Side-chain swaps in a minibinder against a YecA family protein

The target is a YecA family protein from Gammaproteobacteria: MSNLNINYNHLEINLRECGSDWFASQCHGLICARLSVLGPSSLGLCLEQIFEHTDEETPKLKICKENINDLFKMTWSQLDGRQSDFEIFLPDHDDLIKDRTASLSQWCDGFLHGIVTGKNTEKLKELLNKEPINIVIKDMVEMTRASVDDSFDDEENEKFYTEIYEYIRVSIQLIYEELTDFRETIKIDIH

The starting binder is: MSREAKRYKQMLKVIEELEELMEEDLEELYEDYEEAYLEMLELEARGESTDEPIERFLRPFFRRR

Predicted starting complex, target first:
């Protein structure tokens, strides 16, 4: 069971039923990036992007938006105030390695969407180009195409998955911390 | 188009924006990604598996050290 109190399969089903093009893990990647760059005021931007191509305010859409809201708040609590309890939102560890790896690549995809805000400032460019953030971002692009390699057995693929998972988890916490001052700058400019 | 193919297409736009944000030339990365995307579209049009374009990355990442 993940440390997130939201059911992965329920969110994935709800996204499909409400007509979103986004995957559940992809949503979590977006949330992590938006929280890191823009902070907790970015929920509305996440909702707009995830539900961009949905047609109407249906009960299914409202439920899905509530799920995303809950995921956002839980993620913020994990990144900002809790030690060692941040987890990437992925399928259960008992699911097929192929499906878990695909979800991990979808997570990386969502994160990269969140990094490119469309309102990029010179200050943000400076911060993202410092080590180790710049290396992590480039690794994320490569990982958006991550998949199992049939030339490796299941134990080898499980090891690779775990190493990528831990690399991402640690890296995101670092990025969130490194962007603290930038987020404080945005708060001042909002007024 | 499947959700996965849409995801690949949108990532091409994200890579272009990343090139503006980063101080590195991402042209080769973009071209590799575009090739994988087009292969995925061809396979989906024929009703075939898209596994081949995905499998290229797992090994290089683990051998980065």
């Amino acid at each position: 069971m993940s440390n997130l109190n939201i059911n992965y399969n329920h969110l994935e089903i709800n996204l499909r039923e409400c007509g979103s093009d986004w995957f559940a893990s992809q949503c979590h990647g977006l949330i992590c990036a938006r929280l890191s760059v823009l902070g907790p005021s970015s929920l509305g931007l996440c909702l707009e992007q995830i539900f961009e191509h949905t047609d109407e305010e249906t009960p299914k859409l409202k439920i899905c938006k509530e799920n995303i809201n809950d995921l956002f708040k839980m993620t913020w609590s994990q990144l900002d105030g809790r030690q060692s309890d941040f987890e990437i939102f992925l399928p259960d560890h008992d699911d097929l390695i192929k499906d878990r790896t695909a979800s991990l690549s979808q997570w990386c995809d969502g994160f990269l969407h969140g990094i490119v805000t469309g309102k990029n400032t010179e200050k943000l460019k400076e911060l993202l180009n410092k080590e180790p953030i710049n290396i992590v971002i480039k690794d994320m692009v490569e990982m958006t195409r991550a998949s199992v390699d049939d030339s490796f057995d299941d134990e080898e693929n499980e090891k690779f998955y775990t190493e990528i998972y831990e690399y991402i988890r640690v890296s995101i916490q670092l990025i969130y911390e490194e962007l603290t001052d930038f987020r404080e700058t945005i708060k001042i400019d909002i007024h | 188009m499947s959700r996965e193919a849409k995801r690949y297409k949108q990532m091409l736009k994200v890579i272009e924006e990343l090139e503006e944000l980063m101080e590195e030339d991402l042209e080769e990365l973009y071209e590799d990604y575009e090739e994988a995307y087009l292969e995925m579209l061809e396979l989906e049009a024929r009703g075939e598996s898209t596994d081949e374009p995905i499998e290229r990355f797992l090994r290089p990442f683990f051998r980065r050290r």

All structures and effects described here are computational predictions, assessed at the binding interface, and none has been measured.

1. The first variant swaps the binder's Met11 to Arg, Asp51 to Glu and Leu58 to Val, and computed binding stays about level. Met11 lies against the target's Asp109 and Leu112, whereas Arg forms a salt bridge to Asp109 but leaves Leu112. Val58 keeps the target's Ser147 and adds Arg145, while position 51 has no lasting contact either way. The pose shifts and the binder's Arg3 and Arg7 lose some packing, so gains and losses may cancel. The starting design remains the baseline.

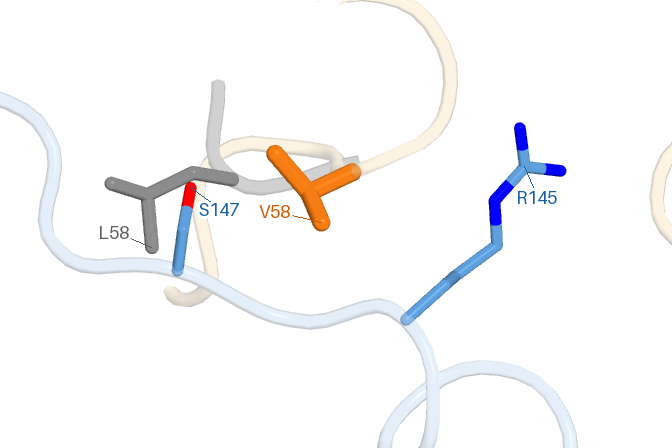
Leu58 to Val near Arg145 and Ser147, with the old binder overlaid on the new pose, the old side chain gray, the new one orange and target residues blue. Only one of the repeated predictions is pictured each time, with dashes for its possible hydrogen bonds; the discussion ignores those that don't recur across predictions.

2. With Arg3 to Tyr, Leu21 to Tyr and Pro53 to Glu, the prediction is again essentially unchanged. Tyr3 stays against the target's Phe23 but gives up the salt bridge to Glu12 and the hydrogen bond to the Trp22 backbone. It also removes a positive charge from beside the target's Arg16, which may soften the loss. Tyr21 extends the leucine's contacts to the target's Val116 and Leu124, and position 53 stays off the interface. None of these swaps is kept.

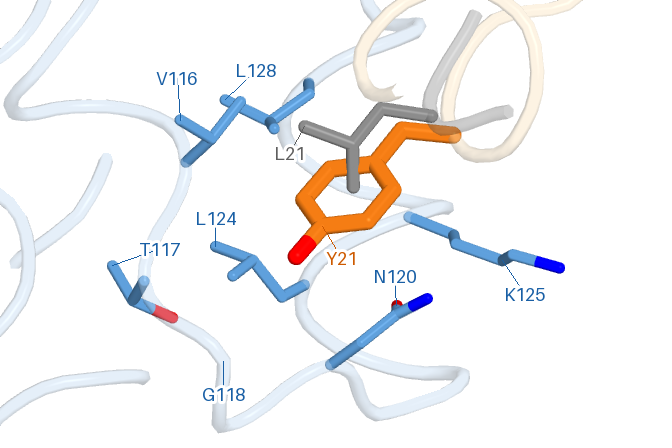
Leu21 to Tyr among the target's Val116, Asn120, Leu124, Lys125 and Leu128.

3. Swapping Phe57 to His, Phe61 to Trp and Phe62 to Trp gives a variant that is predicted to bind better. In the binder's C-terminal loop, Trp61 keeps the target's Met143 and Ile164, trades Asp139 and Tyr167 for Thr101, Leu104, Ala146 and Tyr161, and hydrogen bonds to the Ser147 backbone. Trp62 keeps the target's Phe160, leaves Ile164 and reaches Val148, Asp149 and Phe152. The larger indole rings plausibly cover this mostly hydrophobic surface more fully. His57 also rests against the target's Arg145, which Phe only grazes, so the credit cannot be divided. This becomes the baseline.

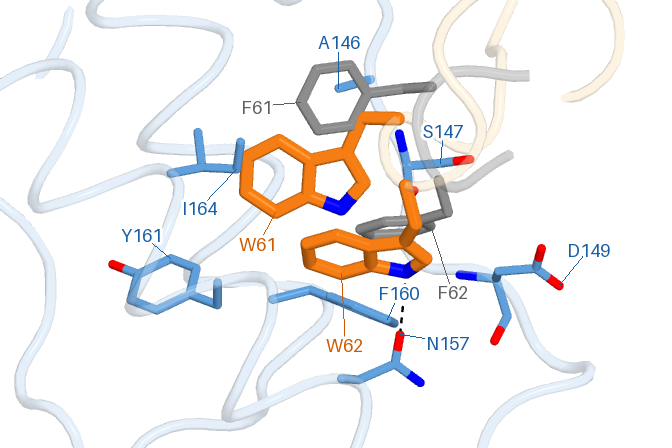
Phe61 to Trp and Phe62 to Trp near the target's Ala146, Ser147, Asp149, Phe160, Tyr161 and Ile164, with the old binder overlaid on the new pose.

4. Next come Leu18 to Phe, Met22 to Tyr and Leu58 to Phe, and computed binding goes down. Both new rings on the first helix touch more of the target: Phe18 adds Ile137 and Val141, while Tyr22 adds Asn129, Lys138 and a hydrogen bond to the Leu128 backbone. However, Phe58 loses the target's Ser147, the binder's Arg59 loses its backbone hydrogen bond to that serine, and the binder's Glu24 stops packing against Lys138. The extra bulk may disturb neighboring interactions by more than it contributes.

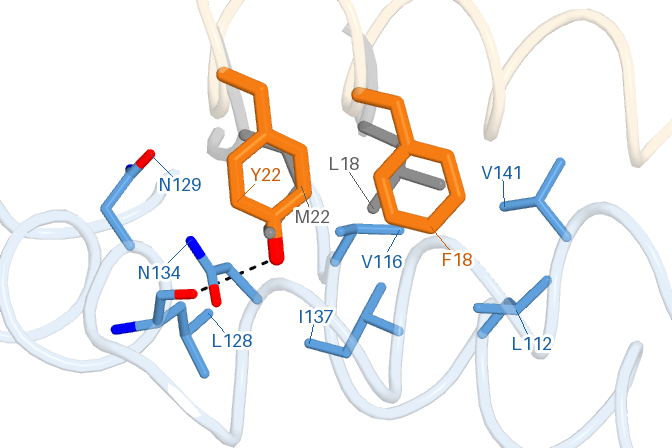
Met22 to Tyr and Leu18 to Phe facing the target's Leu112, Val116, Leu128, Asn129, Ile137 and Val141.

5. The variant with Leu18 to Val, Met22 to Trp and Tyr33 to Ser is predicted to bind far worse. Valine seems too short to fill the leucine's place against the target's Leu112 and Val116, which it only brushes. Trp22 keeps the target's Ile137 but exchanges Leu128 and Asn134 for Asn129 and Lys138. On the second helix, Ser33 has a hydroxyl but apparently lacks the reach for tyrosine's hydrogen bond to the target's Thr144. Any of these changes could contribute.

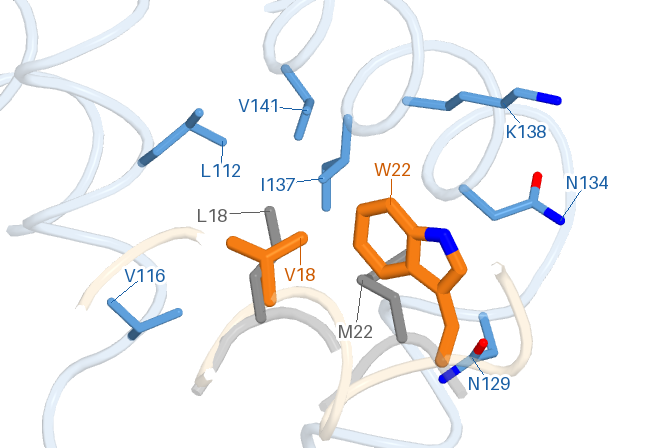
Met22 to Trp and Leu18 to Val near the target's Leu112, Val116, Asn129, Ile137 and Lys138.

6. Computed binding goes down sharply with Arg7 to Tyr, Glu24 to Asp and Tyr33 to Phe. Tyr7 finds hydrogen bonds to the backbone of the target's Ser105 and Thr144, but it cannot replace arginine's salt bridge to Asp109. Asp24, one methylene shorter than Glu, loses the salt bridge to the target's Lys138. Phe33 sits against the target's Thr144 and Arg145 but has no hydroxyl to bond with. The pose also shifts, suggesting that these polar links together help hold the binder in register.

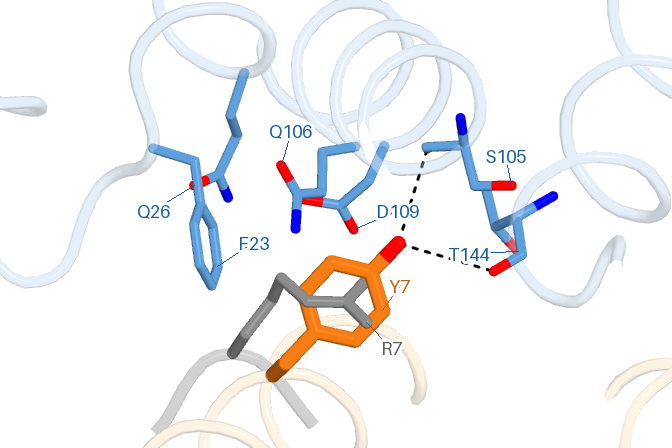
Arg7 to Tyr near the target's Phe23, Ser105, Gln106, Asp109 and Thr144.

7. When Glu20 goes to Ile, Met22 to Leu and Leu26 to Phe, computed binding goes up. The clearest gain is in the loop after the first helix, where Leu26 has no lasting contact and Phe26 reaches the target's Val141, a suitable nonpolar partner for a ring. Leu22 keeps the target's Ile137 but drops Leu128 and Asn134. Position 20 only skims the target's Lys125 before and after, so contacts say little about its role. All three swaps are carried into the new baseline.

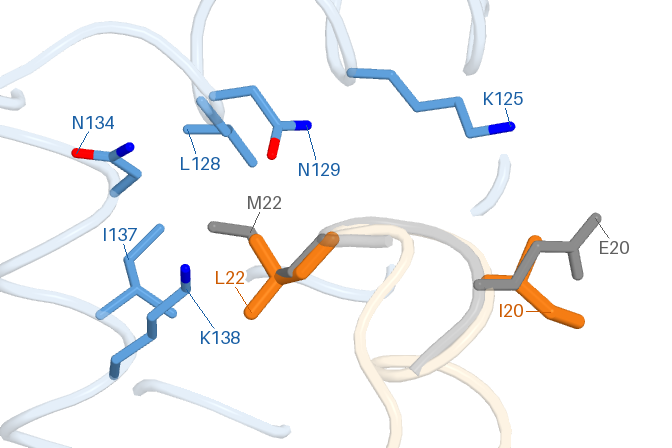
Met22 to Leu and Glu20 to Ile near the target's Lys125, Leu128, Asn134 and Ile137.

8. Arg7 to Glu, Phe26 to Leu and Leu58 to Val together leave the binder predicted to bind much worse. Arg7 lies along the target's Phe23, Gln26 and Gln106 and pairs with Asp109. Glu loses nearly all of this and brings a negative charge toward that aspartate. Nearby, the binder's Lys6 loses its salt bridge to the target's Asp21. The charge reversal is the likeliest cause, although Leu26 also trades the target's Val141 for Lys138, and Val58 loses Ser147.

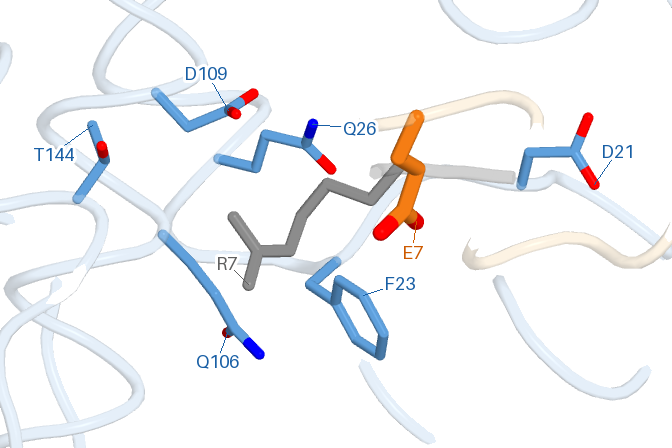
Arg7 to Glu near the target's Asp21, Phe23, Gln26, Gln106 and Asp109.

9. Here the swaps are Leu18 to Tyr, Glu23 to Asp and His57 to Ala, and computed binding goes down. Tyr18 keeps the leucine's partners, adds the target's Ile115, Ile137 and Val141, and hydrogen bonds to the Leu112 backbone. Meanwhile the shorter Asp23 loses the salt bridge to the target's Lys125, and Ala57 hardly reaches Arg145. These losses may outweigh the tyrosine's gains, or the ring itself may fit poorly despite its wider contact.

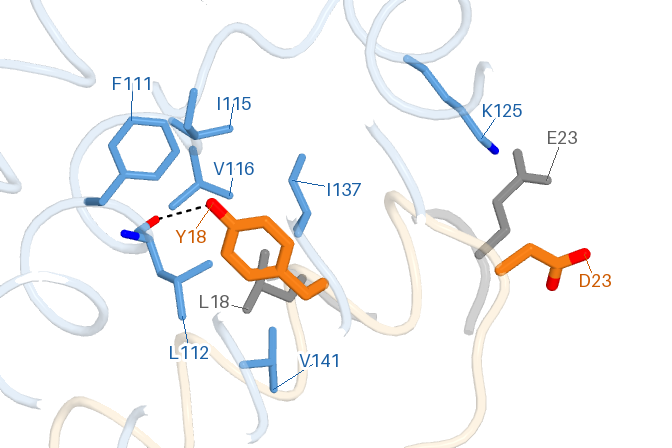
Leu18 to Tyr and Glu23 to Asp near the target's Leu112, Ile115, Val116, Lys125, Ile137 and Val141.

10. A variant carrying Glu24 to Asn, Phe26 to Leu and Arg64 to Lys is predicted to bind worse. Neutral Asn24 loses both the salt bridge and the packing with the target's Lys138, and Leu26 makes only glancing contact with Val141. The binder's Glu23 also loses its salt bridge to the target's Lys125. Since position 64 has no lasting contact as Arg or Lys, the loosened loop after the first helix is the more likely explanation.

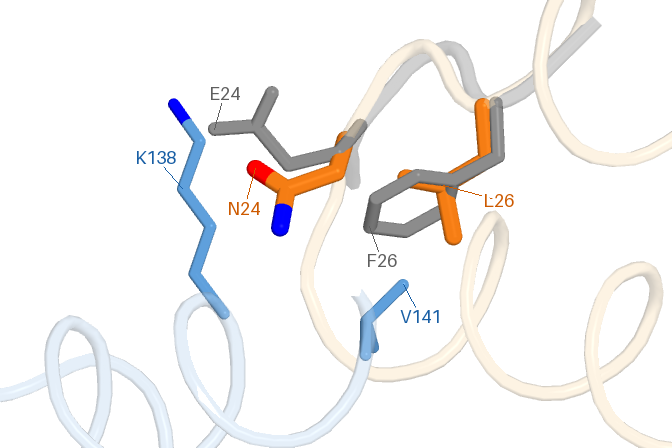
Glu24 to Asn and Phe26 to Leu beside the target's Lys138 and Val141.

11. Changing Gln10 to Met, Tyr33 to Lys and Arg63 to Glu leaves computed binding about where it was. Lys33 preserves tyrosine's hydrogen bonding to the target's Thr144, including its backbone, which suggests that a long donor can stand in for the aromatic side chain. Met10 settles against the target's His113, and position 63 stays clear of the target. Elsewhere, the binder's Glu28 gains a salt bridge to the target's Arg145 while His57 loses contact with it. The baseline stands.

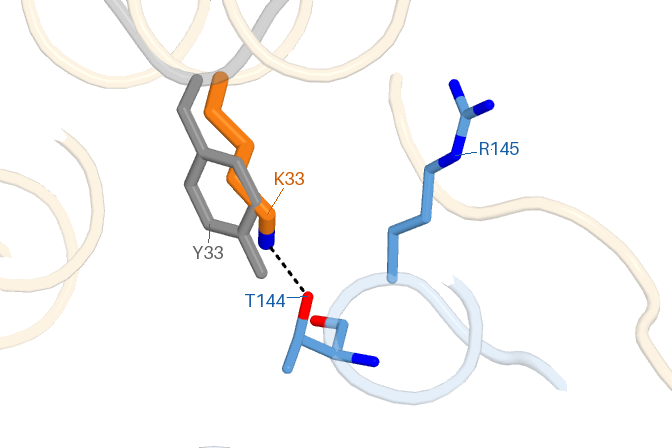
Tyr33 to Lys beside the target's Thr144 and Arg145.

12. With Val14 to Leu, Tyr33 to Glu and Trp61 to Leu, computed binding goes down steeply. Leu61 keeps the target's Met143, Ala146 and Ile164 and makes a backbone hydrogen bond with Ser147, but no longer reaches Thr101, Leu104 or Tyr161. Glu33, normally unable to donate a hydrogen bond from its side chain, loses the link to the target's Thr144. Leu14 adds the target's Val116, but an underfilled site at 61 and the missing bonds at 33 probably dominate.

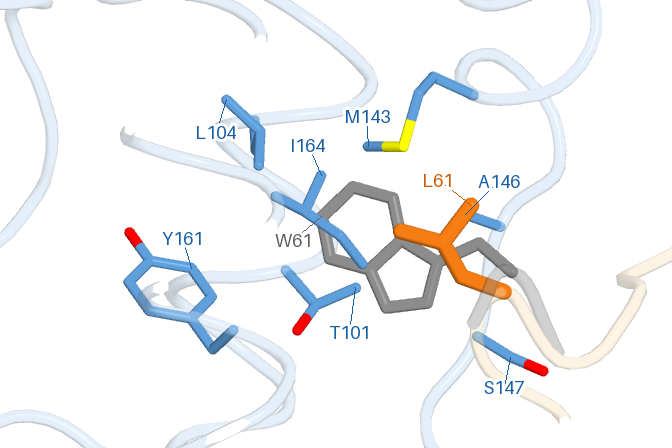
Trp61 to Leu among the target's Thr101, Leu104, Met143, Ala146, Tyr161 and Ile164.

13. The combination of Glu4 to Pro, Leu22 to Asn and Glu23 to Tyr is predicted to bind far worse. Polar Asn22 gives up leucine's hydrophobic contact with the target's Ile137. Tyr23 lies against the target's Lys125 and Asn129 but cannot form the salt bridge. Glu4 has little contact to lose, yet proline may distort the start of the helix, which would fit the binder's Arg3 losing its hydrogen bond to the target's Trp22 and Arg7 slipping off Phe23.

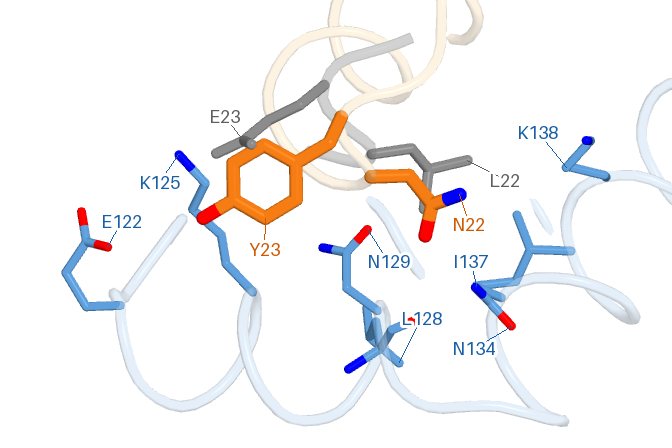
Leu22 to Asn and Glu23 to Tyr near the target's Lys125, Leu128, Asn129 and Ile137.

14. Computed binding goes down for Arg7 to Gln, Leu18 to Phe and Arg63 to Met. Gln7 still hydrogen bonds to the target's Asp109, but without the charge pairing or arginine's contacts with Phe23, Gln26 and Gln106. Phe18 adds the target's Ile115 and Ile137 while the binder's Leu21 loses Leu128, and position 63 remains uninvolved. The weaker link at position 7 is a reasonable suspect, though a ring at 18 again brings no evident benefit.

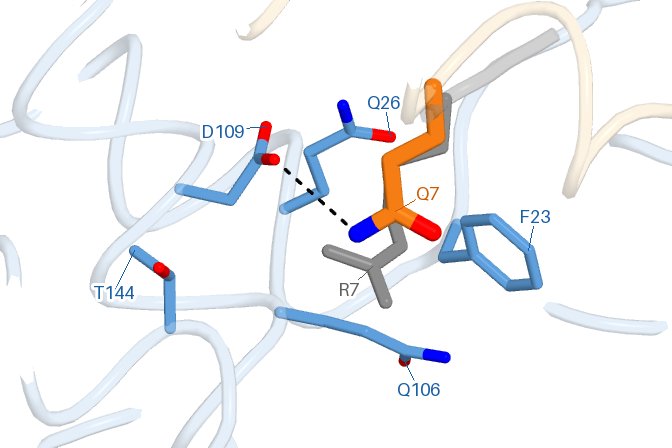
Arg7 to Gln near the target's Phe23, Gln26, Gln106 and Asp109.

15. After Glu4 to Tyr, Leu58 to Ser and Arg64 to Asn, the binder is predicted to bind worse. Tyr4 gains contact with the target's Phe23, and position 64 stays free. Small, polar Ser58 loses the leucine's contacts with the target's Arg145 and Ser147, and the binder's neighboring His57 and Arg59 lose their packing and backbone hydrogen bond, respectively, with Arg145. Despite some new contacts elsewhere, this hints that Leu58 helps seat the C-terminal loop.

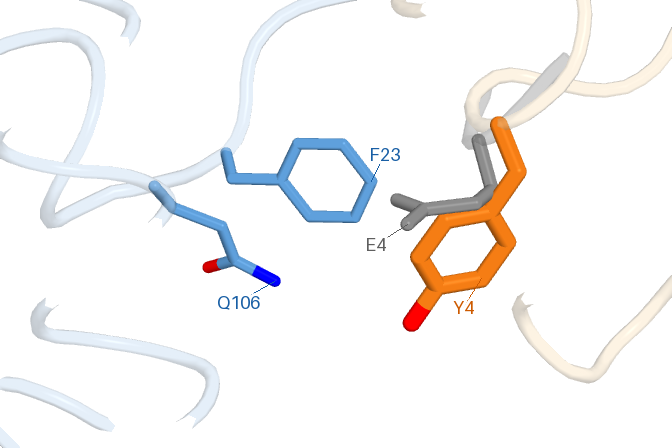
Glu4 to Tyr beside the target's Phe23 and Gln106.

16. Leu22 to Asp, Arg63 to Lys and Arg64 to Phe make computed binding go down. Phe64 finds new contacts with the target's Glu142, Met143 and Ala146, while Lys63, like the arginine, has no lasting partner. Asp22 replaces the contact with the target's Ile137 with only faint ones. Putting a carboxylate beside Ile137 and Leu128 is likely costly, and may mask any benefit from Phe64.

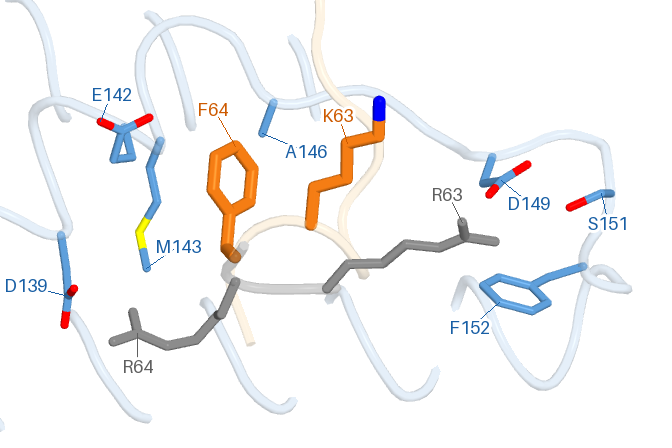
Arg64 to Phe and Arg63 to Lys, with the target's Glu142, Met143, Ala146, Asp149 and Phe152.

17. The variant with Leu58 to Gln, Trp61 to Phe and Trp62 to Phe is predicted to bind worse. Phe61 keeps much of the tryptophan's site and adds the target's Phe160, but loses Leu104 and Met143. Phe62 comes away from the target's Val148, Asp149, Phe152 and Phe160, merely grazing Ile164. Gln58 trades the target's Arg145 for a hydrogen bond to the Ala146 backbone. The result agrees with variant 3 in favoring the tryptophans, although neither variant isolates them.

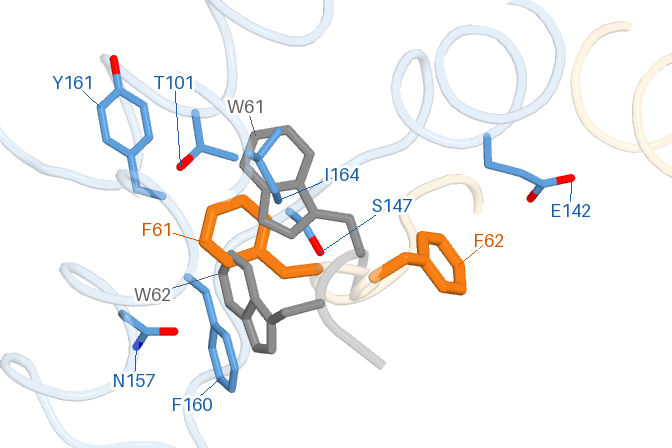
Trp61 to Phe and Trp62 to Phe near the target's Thr101, Ser147, Phe160, Tyr161 and Ile164.

The best design overall is variant 7, which carries Glu20 to Ile, Met22 to Leu, Leu26 to Phe, Phe57 to His, Phe61 to Trp and Phe62 to Trp. It is predicted to bind far better than the start, with a confidently modelled interface.

Its sequence is: MSREAKRYKQMLKVIEELEILLEEDFEELYEDYEEAYLEMLELEARGESTDEPIERHLRPWWRRR

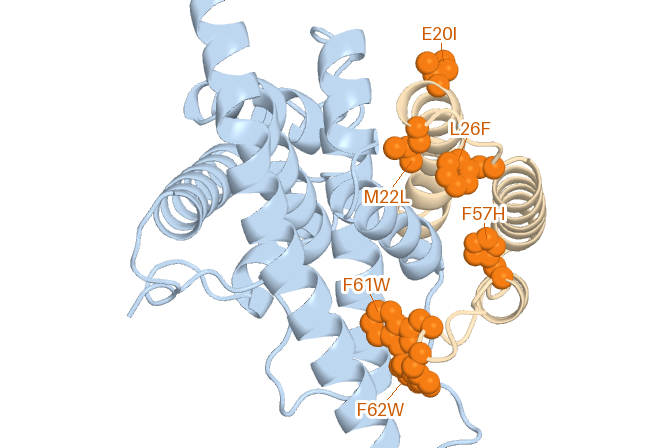
The final complex, with the target pale blue, the binder pale orange and side chains that differ from the start as orange spheres.

Because swaps always come in groups, the preferences at single positions are inferences. The predictions favor large aromatics in the binder's C-terminal loop, with Trp61 against the target's Leu104, Met143, Tyr161 and Ile164, and Trp62 against Val148, Phe152 and Phe160. Nearby, they favor His57 and Leu58 along the target's Arg145. On the first helix, leucine suits position 18, facing the target's Leu112 and Val116, and position 22, facing Ile137. Phe26 in the following loop supplies the reach to the target's Val141.

For polar contacts, the predictions favor binder Arg7 opposite the target's Asp109, Glu23 and Glu24 opposite Lys125 and Lys138, and a long hydrogen bond donor at 33, Tyr or Lys, for Thr144. They argue against removing the charge at 7, shortening or neutralizing those glutamates, putting Asn or Asp at 22, and shrinking the tryptophans. Rings at 18 or 22 appear only in variants with worse computed binding, so touching more of this target is not enough to justify a swap.